# Salt, Oil and a Proline-Rich Loop: Designing against a DinB-like Domain

## The site and the starting design

The target was the DinB-like domain-containing protein from *Frankia* sp. QA3. The site chosen on it posed a mixed chemical problem. Helices offered alanine-rich, greasy ground and a tryptophan, arginines gathered along one side, and a loop carried prolines and aspartates. A binder therefore had to bury nonpolar surface and answer charge at the same time. Every structure and every binding outcome described here was computed; nothing was measured.

Target sequence: MKRAQTEVEESTVEQQCSECDFDASAAGVTQVAADLGLVAGRIAEHLQALPADVVRHRPGPSTWSPIEYLGHLRESMAFHRWLVERATAEETPVIPAVDPDASVAAADYRNGDLADLLGQFERRVARLRETITQLDEGRSRRTIDLDGRVVSVALVARSALHECHHHDGDIVRAGQG

Starting binder, 63 residues: MFFSFFSSISDLKNPKNYPKYNLKKIIKALEYQLDWLEDEDKPAKKLVKKVLKEVKEYHEKNK

Folding the sequences together gives this model.
Amino acid sequence: MKRAQTEVEESTVEQQCSECDFDASAAGVTQVAADLGLVAGRIAEHLQALPADVVRHRPGPSTWSPIEYLGHLRESMAFHRWLVERATAEETPVIPAVDPDASVAAADYRNGDLADLLGQFERRVARLRETITQLDEGRSRRTIDLDGRVVSVALVARSALHECHHHDGDIVRAGQG
Amino acid sequence: MFFSFFSSISDLKNPKNYPKYNLKKIIKALEYQLDWLEDEDKPAKKLVKKVLKEVKEYHEKNK
């Protein structure tokens, strides 16, 4: 099991996603936090509507099952919150690049409890939203060096929303196949 | 999306794969991962701690 997600170019600071129609070019952090809550609710609804066997089924050899996308999103929400908090505590912290596909494979989410994973995801989204809504303009402009790519906290918040929007689509498609 | 930022823990379960990596960077990434994993992530924390220990020992032997 190899490919877990549609790639977003990490070499650019800001890009419209060509695969999911995500465009947050106008969104401030308050709007991002609101939208994150809305998309998290949609993700939960889509997963809860799926038959139990479908939620764990990989539609092809290089595509995650819906519950694996949820597991990835659960990890991603905690990571994005950690990034925002670290950037408010340190001037431009340097964070190494890593590959998420192996982390999802190692975690074995297909054998996890869906209700537990949803609860964990929803709590992590709520914590991230709280962190984002407490940002002022100065903190939103603080930066993180992600393995040589310097990005703002505002962009980190937007990326968390993009993750949810993008993988909500993946969950729906994987549930149909 | 543009923040696909998690360690490759599965590959690191096999020490034969360690020469493929900059082990100083991997150690730092794993230490950061332990910093953001929460109490409800006990199985992941246990795995990351185990791999971190093994990578550190390999790195010391092969300096």

In the starting model, the binder's N-terminal loop placed M1, F2, F3, F5 and F6 against the target. Its third helix set Y32 and W36 around the target's W82, with D35 paired to R86. The loop after that helix carried E38, E40 and D41, which faced the target's R74, R123, R124 and R127. This design was the first current lead.

## The arginine cluster and the aromatic positions

Trial 1 combined Q33M, in the third helix, with D41N, in the acidic loop. The effect of the pair on binding was predicted to be detrimental, and the lead was kept. D41 had formed salt bridges with the target's R74 and R124, while Q33 only grazed S103. The variant's model was too uncertain for its contacts to be read. A likely reason is that neutral asparagine could not replace the aspartate's charge.

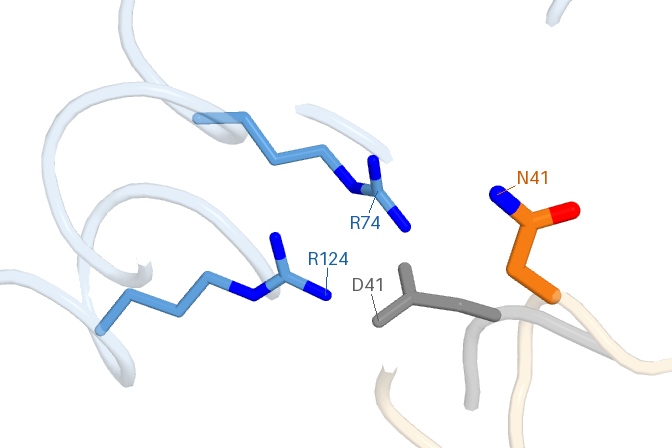
Close-up of D41N near the target's R74 and R124, with the old side chain in gray, the new one in orange and the target's residues in blue. Dashes in these pictures mark polar contacts in a single prediction; the text counts only contacts that most of the models share.

Trial 2 joined F6Y in the N-terminal loop, I9F in the first helix and Y32R in the third. The modelled interaction lost strength against the current lead, which stood. Y32 had rested on W82, R86, I95 and P96, F6 on H72, and I9 lightly on A102. No replacement contact could be assigned with confidence. Arginine at 32 probably brought unwelcome positive charge towards the target's R86, though the other two mutations may share the blame.

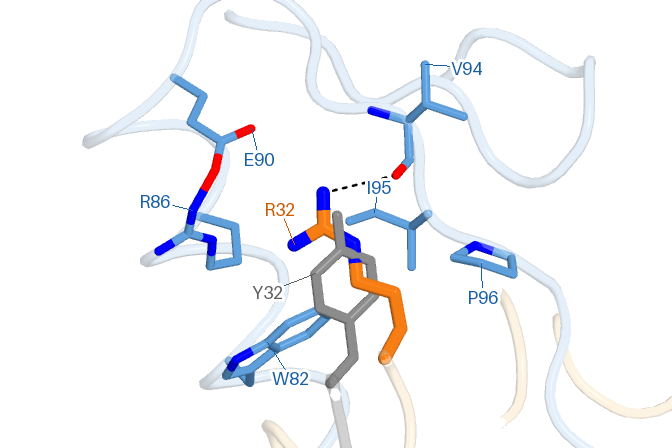
Close-up of Y32R, with the target's W82, R86, E90, V94, I95 and P96.

Trial 3 paired F5Y, in the N-terminal loop, with E40D, in the acidic loop. The predicted call was no real change in binding, and the lead was not replaced. Y5 stayed against F79 and A97 but left V98. D40 kept its salt bridge with R124 and its place on Q120, exchanged R123 for R74, and added a backbone hydrogen bond to R74. Retained negative charge plausibly explains the tolerance at 40.

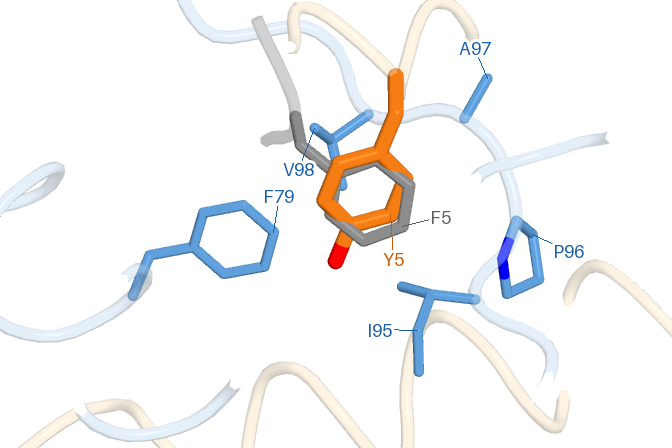
Close-up of F5Y, with the target's F79, I95, P96, A97 and V98.

Trial 4 put F3Y, in the N-terminal loop, together with E40V. The pair was worth a look because it was predicted to impair binding; the lead carried on. F3 had lain against L146, V151 and S159, and E40 had bridged R123 and R124 beside Q120. The new model gave no dependable placement for either residue. Valine carries no charge to offer those arginines, which probably hurt.

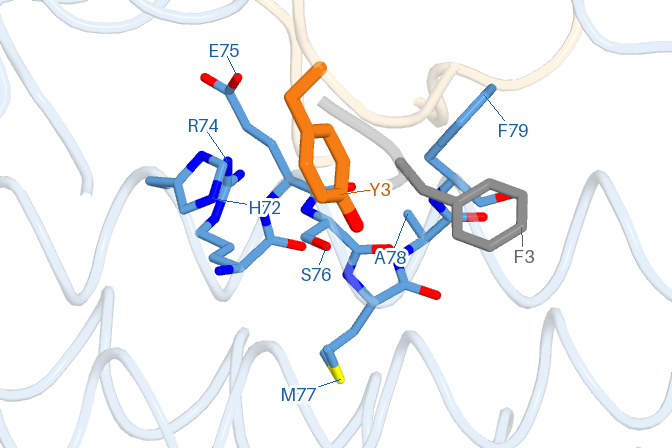
Close-up of F3Y, the variant laid onto the earlier design's pose, with the target's H72, R74, E75, S76, M77, A78 and F79.

Trial 5 repeated F5Y, now with D41Q. The effect on binding was predicted to be strongly detrimental, and the lead was unchanged. Neither new side chain could be placed reliably. Since F5Y had been tolerated beside E40D, suspicion falls on D41Q, whose uncharged side chain could not restore the salt bridges to R74 and R124. The pairing still leaves that unproven.

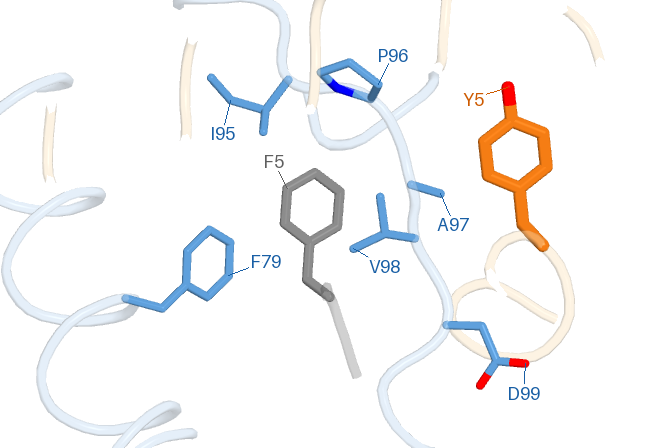
Close-up of F5Y, the variant laid onto the earlier design's pose, with the target's F79, I95, P96, A97, V98 and D99.

## The N-terminal loop and its neighbors

Trial 6 made two small changes, S4T in the N-terminal loop and S10A in the first helix. The modelled interaction kept the strength of the current lead, which was retained. S4 had only brushed V98 and P100, whereas T4 settled on A97 and V98. S10 had skimmed A106, and A10 held no stable contact. The binder shifted as a whole, with M1 leaving E163, F2 leaving V13 and K28 leaving P96. Gains and losses may have offset each other.

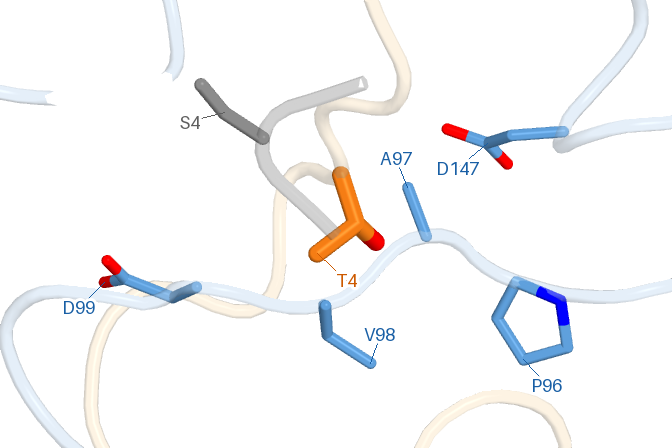
Close-up of S4T, the old binder laid onto the new pose, with the target's P96, A97, V98, D99 and D147.

Trial 7 tested S4L with D35N, the latter in the third helix. The predicted call was weaker binding, and the lead remained. D35 had made a hydrogen bond to W82 and a salt bridge with R86, while S4 stood at the fringe of V98 and P100. The variant's contacts could not be trusted. Loss of the negative charge opposite R86 may have contributed, but the bulkier leucine was not tested apart from it.

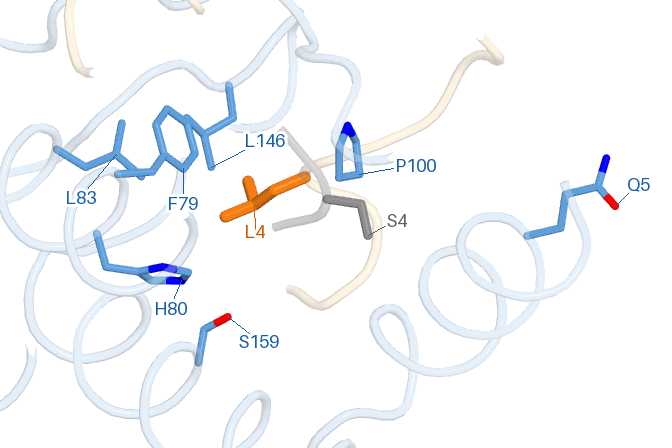
Close-up of S4L, with the target's Q5, F79, H80, L83, P100, L146 and S159.

Trial 8 brought together M1K and F3Y in the N-terminal loop and E40Q in the acidic one. This triple mutant was worth a look because it was expected to impair binding; the lead held its place. M1 had sat on H162, E163 and H166, with a backbone hydrogen bond to E163. F3 and E40 still had the contacts described in trial 4. None of the three new residues was confidently placed. Glutamine, like valine before it, removed the charge that faced the arginines, a probable cost.

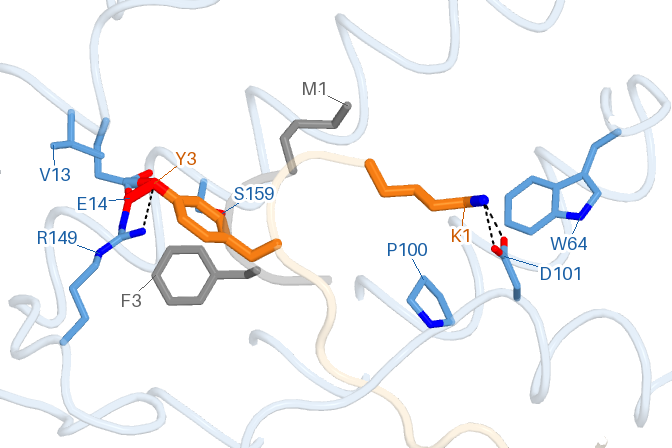
Close-up of F3Y and M1K, with the target's V13, E14, W64, P100, D101, R149 and S159.

Trial 9 joined F3I, A29S in the third helix and D41T. The effect on binding was predicted to be severely detrimental, and the lead was kept. A29 had rested on P96, F3 on its patch of L146, V151 and S159, and D41 between R74 and R124. The new arrangement was unresolved. Threonine's lack of charge at 41 is the plainest suspect, though three mutations came at once.

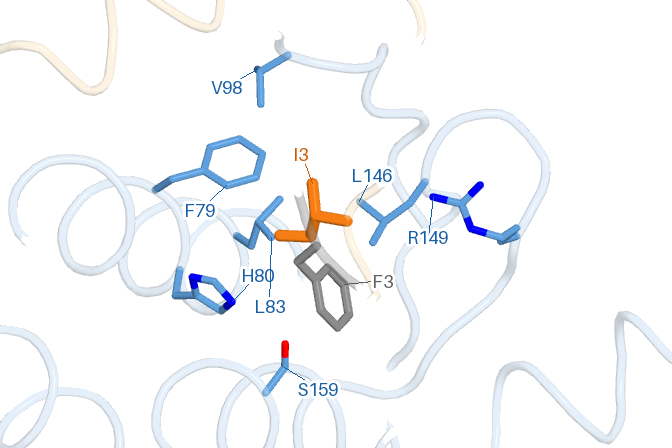
Close-up of F3I, with the target's F79, H80, L83, V98, L146, R149 and S159.

Trial 10 exchanged acid for acid at two loop positions, E38D and D41E. The modelled interaction lost strength against the current lead, which stayed in place. E38 had bridged R124 and R127, and D41 had bridged R74 and R124. Both charges survived, so charge alone does not explain the result. The altered side-chain lengths may have disturbed the pairing, but the uncertain model could not show it.

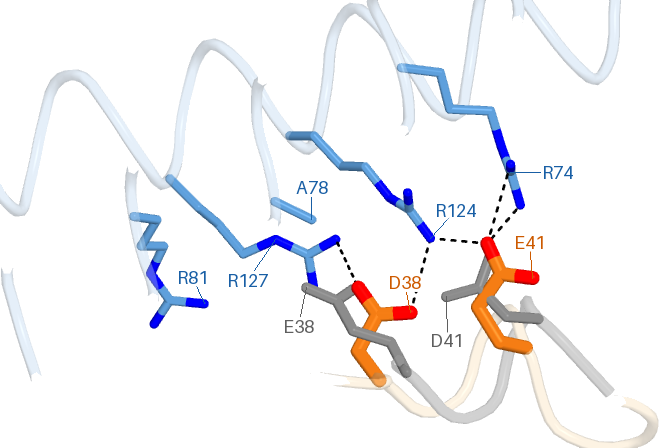
Close-up of E38D and D41E, with the target's R74, A78, R81, R124 and R127.

Trial 11 placed F6M in the N-terminal loop and A29L in the third helix. The predicted call was reduced binding, and the lead was unaltered. F6 had touched H72 and A29 had touched P96; neither replacement settled into a trustworthy position. Leucine may have been too large beside P96, but the contacts do not settle the matter.

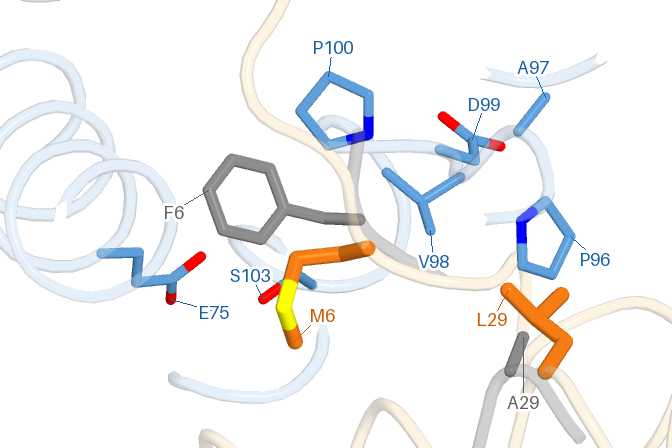
Close-up of F6M and A29L, with the target's E75, P96, A97, V98, D99, P100 and S103.

## The third and fourth helices

Trial 12 combined F5S in the N-terminal loop, A29G in the third helix and A44I in the fourth. The set was worth a look because it was predicted to improve binding greatly, and it became the current lead. S5 gave up phenylalanine's contacts with F79, A97 and V98, and G29 merely skirted P96. A44 had touched nothing stably, whereas I44 lay on E75, S103 and A107. The binder shifted, I9 gained a backbone hydrogen bond to D99, and F2 left V13. The added nonpolar contact at 44 is a plausible source of the gain, but the three mutations were not separated.

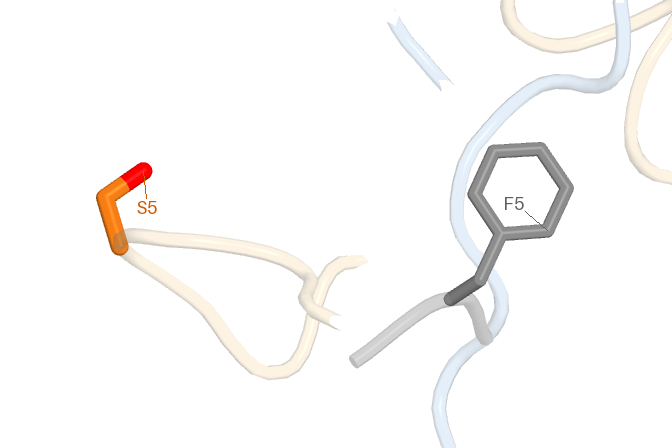
Close-up of F5S, the old binder laid onto the new pose, with no target residue close enough to be drawn.

Trial 13 reverted one of those changes, G29A, and added Y32D. The effect on binding was predicted to be neutral, and the lead from trial 12 was kept. A29 regained P96. D32 held W82 but lost R86, I95 and P96, including tyrosine's hydrogen bond to R86, and D35 lost its salt bridge with R86. F3 reached E163, and K28's side chain bonded to the backbone of V94 while lying uncomfortably near the like-charged R86. These exchanges may have balanced.

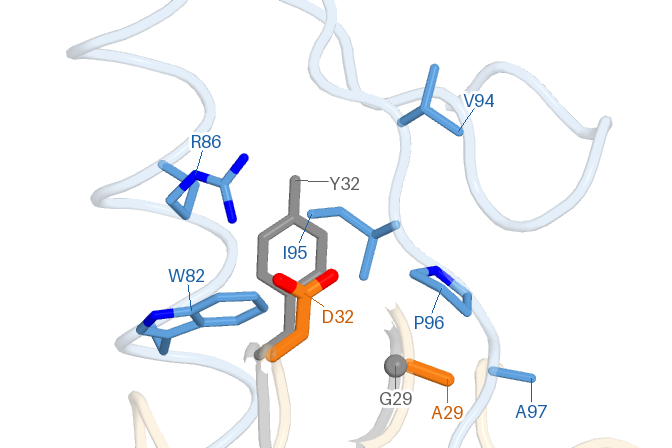
Close-up of Y32D and G29A, with the target's W82, R86, V94, I95, P96 and A97.

Trial 14 used G29A again, with F2I and Y32N. The modelled interaction kept the strength of the current lead, which was not replaced. F2 had no stable contact in this lead; I2 lay on L146 and S159 and made a backbone hydrogen bond to S159. A29 met P96 again, and F6 met V98. N32 kept only W82, while D35 lost R86 and E38 lost R124. New contacts near the N-terminus may have compensated for those losses.

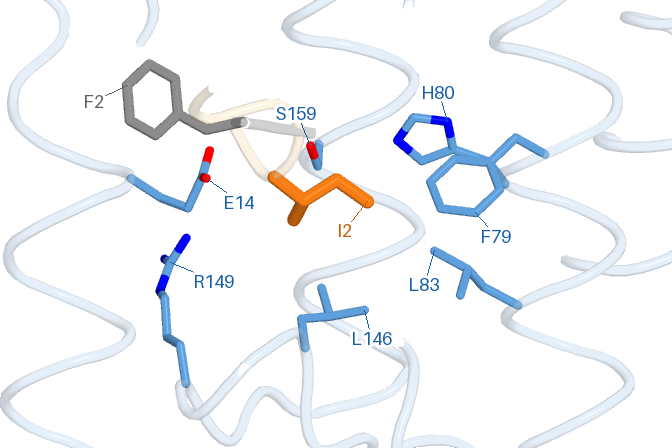
Close-up of F2I, the old binder laid onto the new pose, with the target's E14, F79, H80, L83, L146, R149 and S159.

Trial 15 coupled E38D with I44M. The predicted call was much weaker binding, and the lead stood. D38 kept R124 but lost R127. M44 held S103 and gained A102, yet gave up E75 and A107, although P43 moved onto A107. Y32 lost its hydrogen bond to R86, W36 left A78, and E40 no longer lay against R124. The shorter acid may have reached fewer arginines, but the share owed to each mutation is unknown.

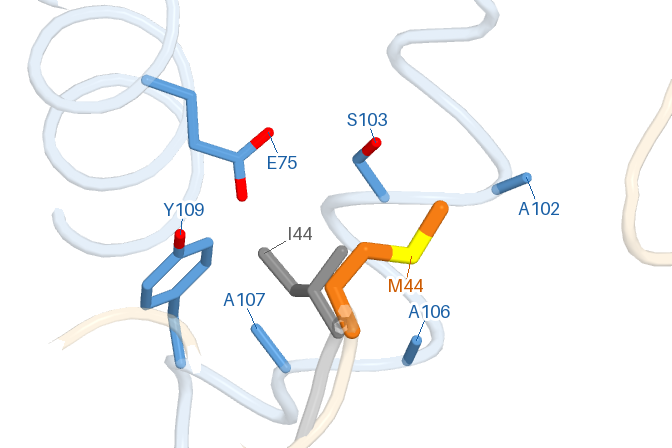
Close-up of I44M, with the target's E75, A102, S103, A106, A107 and Y109.

## The aspartate loop and the facing helix

Trial 16 paired S7A in the N-terminal loop with P43K at the fourth helix. The pair was worth a look because it was predicted to improve binding, and it became the current lead. S7 had only approached D99, while A7 formed a backbone-to-backbone hydrogen bond with it. K43 lay on A107, where P43 had just brushed A106 and A107. In the shifted pose, S8 bonded to D101, and I9 reached P100 and bonded to D99 backbone to backbone. The extra hydrogen bonds probably helped, but neither mutation can claim them alone.

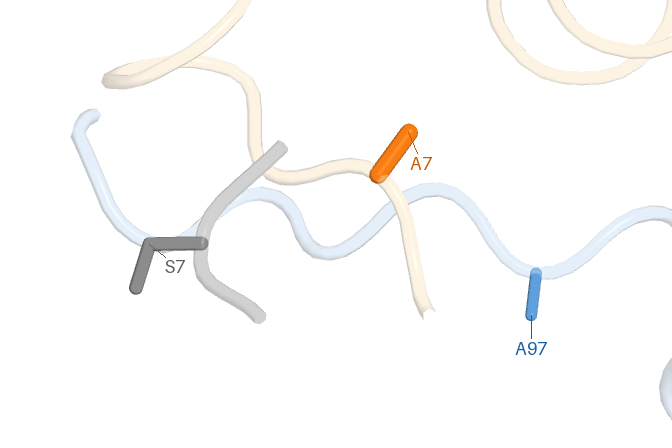
Close-up of S7A, the old binder laid onto the new pose, with the target's A97.

Trial 17 set I9L, in the first helix, beside Y32N. The effect on binding was predicted to be detrimental, and the lead from trial 16 was kept. I9 had covered V98, P100 and A102 and made backbone hydrogen bonds to D99 and D101. L9 kept V98 and A102 and gained S103, but lost P100 and both bonds. S8 and S10 also lost their hydrogen bonds to D101. N32 kept only W82, although D35 gained a hydrogen bond there. The lost polar contacts probably outweighed the gains.

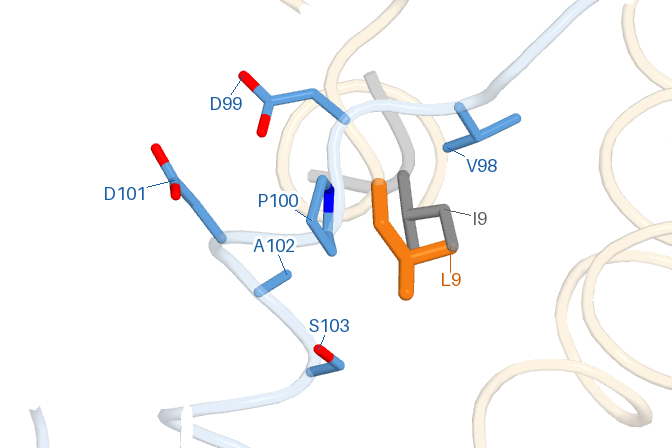
Close-up of I9L, with the target's V98, D99, P100, D101, A102 and S103.

Trial 18 changed three nonpolar residues, F6M, I9M and L47I, the last in the fourth helix. The modelled interaction lost a great deal of strength against the current lead, which stood. F6 moved from A97 and D147 to P96. M9 kept only A102, and I47 kept A106 but lost A102. The hydrogen bonds from S8 and S10 to D101 disappeared again, while M1 found H166 and F3 found H80 and L83. Loss of contact around the aspartate loop probably mattered, though no single mutation was isolated.

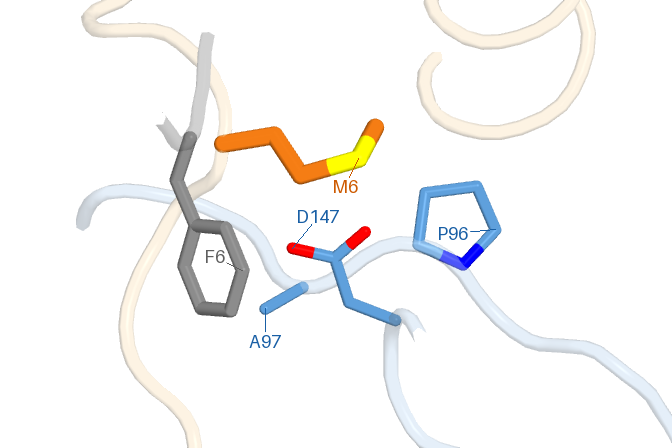
Close-up of F6M, with the target's P96, A97 and D147.

The overall best was thus the lead from trial 16, which carried F5S, S7A, A29G, P43K and A44I and was predicted to bind far better than the starting design.

Final binder: MFFSSFASISDLKNPKNYPKYNLKKIIKGLEYQLDWLEDEDKKIKKLVKKVLKEVKEYHEKNK

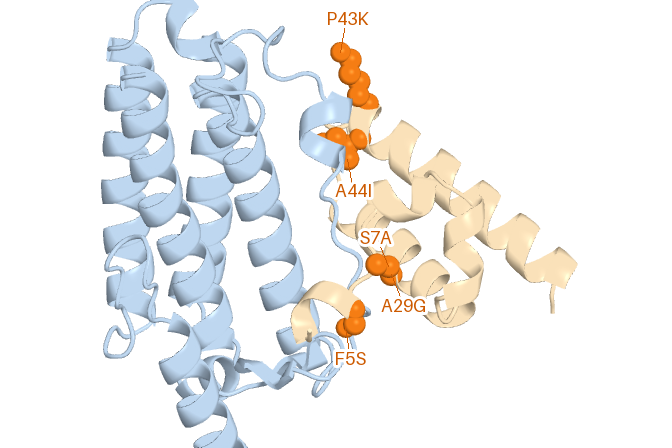
The whole final complex, with the target in pale blue, the binder in pale orange and the side chains that differ from the start as orange spheres.

## What this target wants from a binder

The predictions favored acids opposite the arginines. At 40, aspartate was tolerated in place of glutamate, whereas valine and glutamine appeared only in weaker variants. At 41, every replacement of aspartate, glutamate included, came in a weaker variant. E38D also fell twice in weaker company, so keeping E38 and D41 is the cautious choice.

Around W82, the final model kept Y32 and W36. Y32 was not indispensable, since aspartate and asparagine each held level in one combination, but arginine there is best avoided near R86. D35 is worth keeping, with doubt: D35N came in a weaker variant, yet its salt bridge with R86 was lost twice without a predicted penalty.

Against the proline and aspartate loop, the predictions favored isoleucine at 9; phenylalanine, leucine and methionine all appeared in weaker combinations. The hydrogen bonds from this stretch to D99 and D101 deserve protection. F6 is also best left alone, as tyrosine and methionine fared poorly in company. At 5, by contrast, the large aromatic was dispensable, and at 29 small residues, glycine or alanine, were the safer choice.

On the alanine-rich helix, the best design used isoleucine at 44, leucine at 47 and lysine at 43. Their separate contributions remain unresolved. The broad lesson is to join compact nonpolar contacts to well-placed acids, and to avoid trading either away for a side chain that merely looks similar.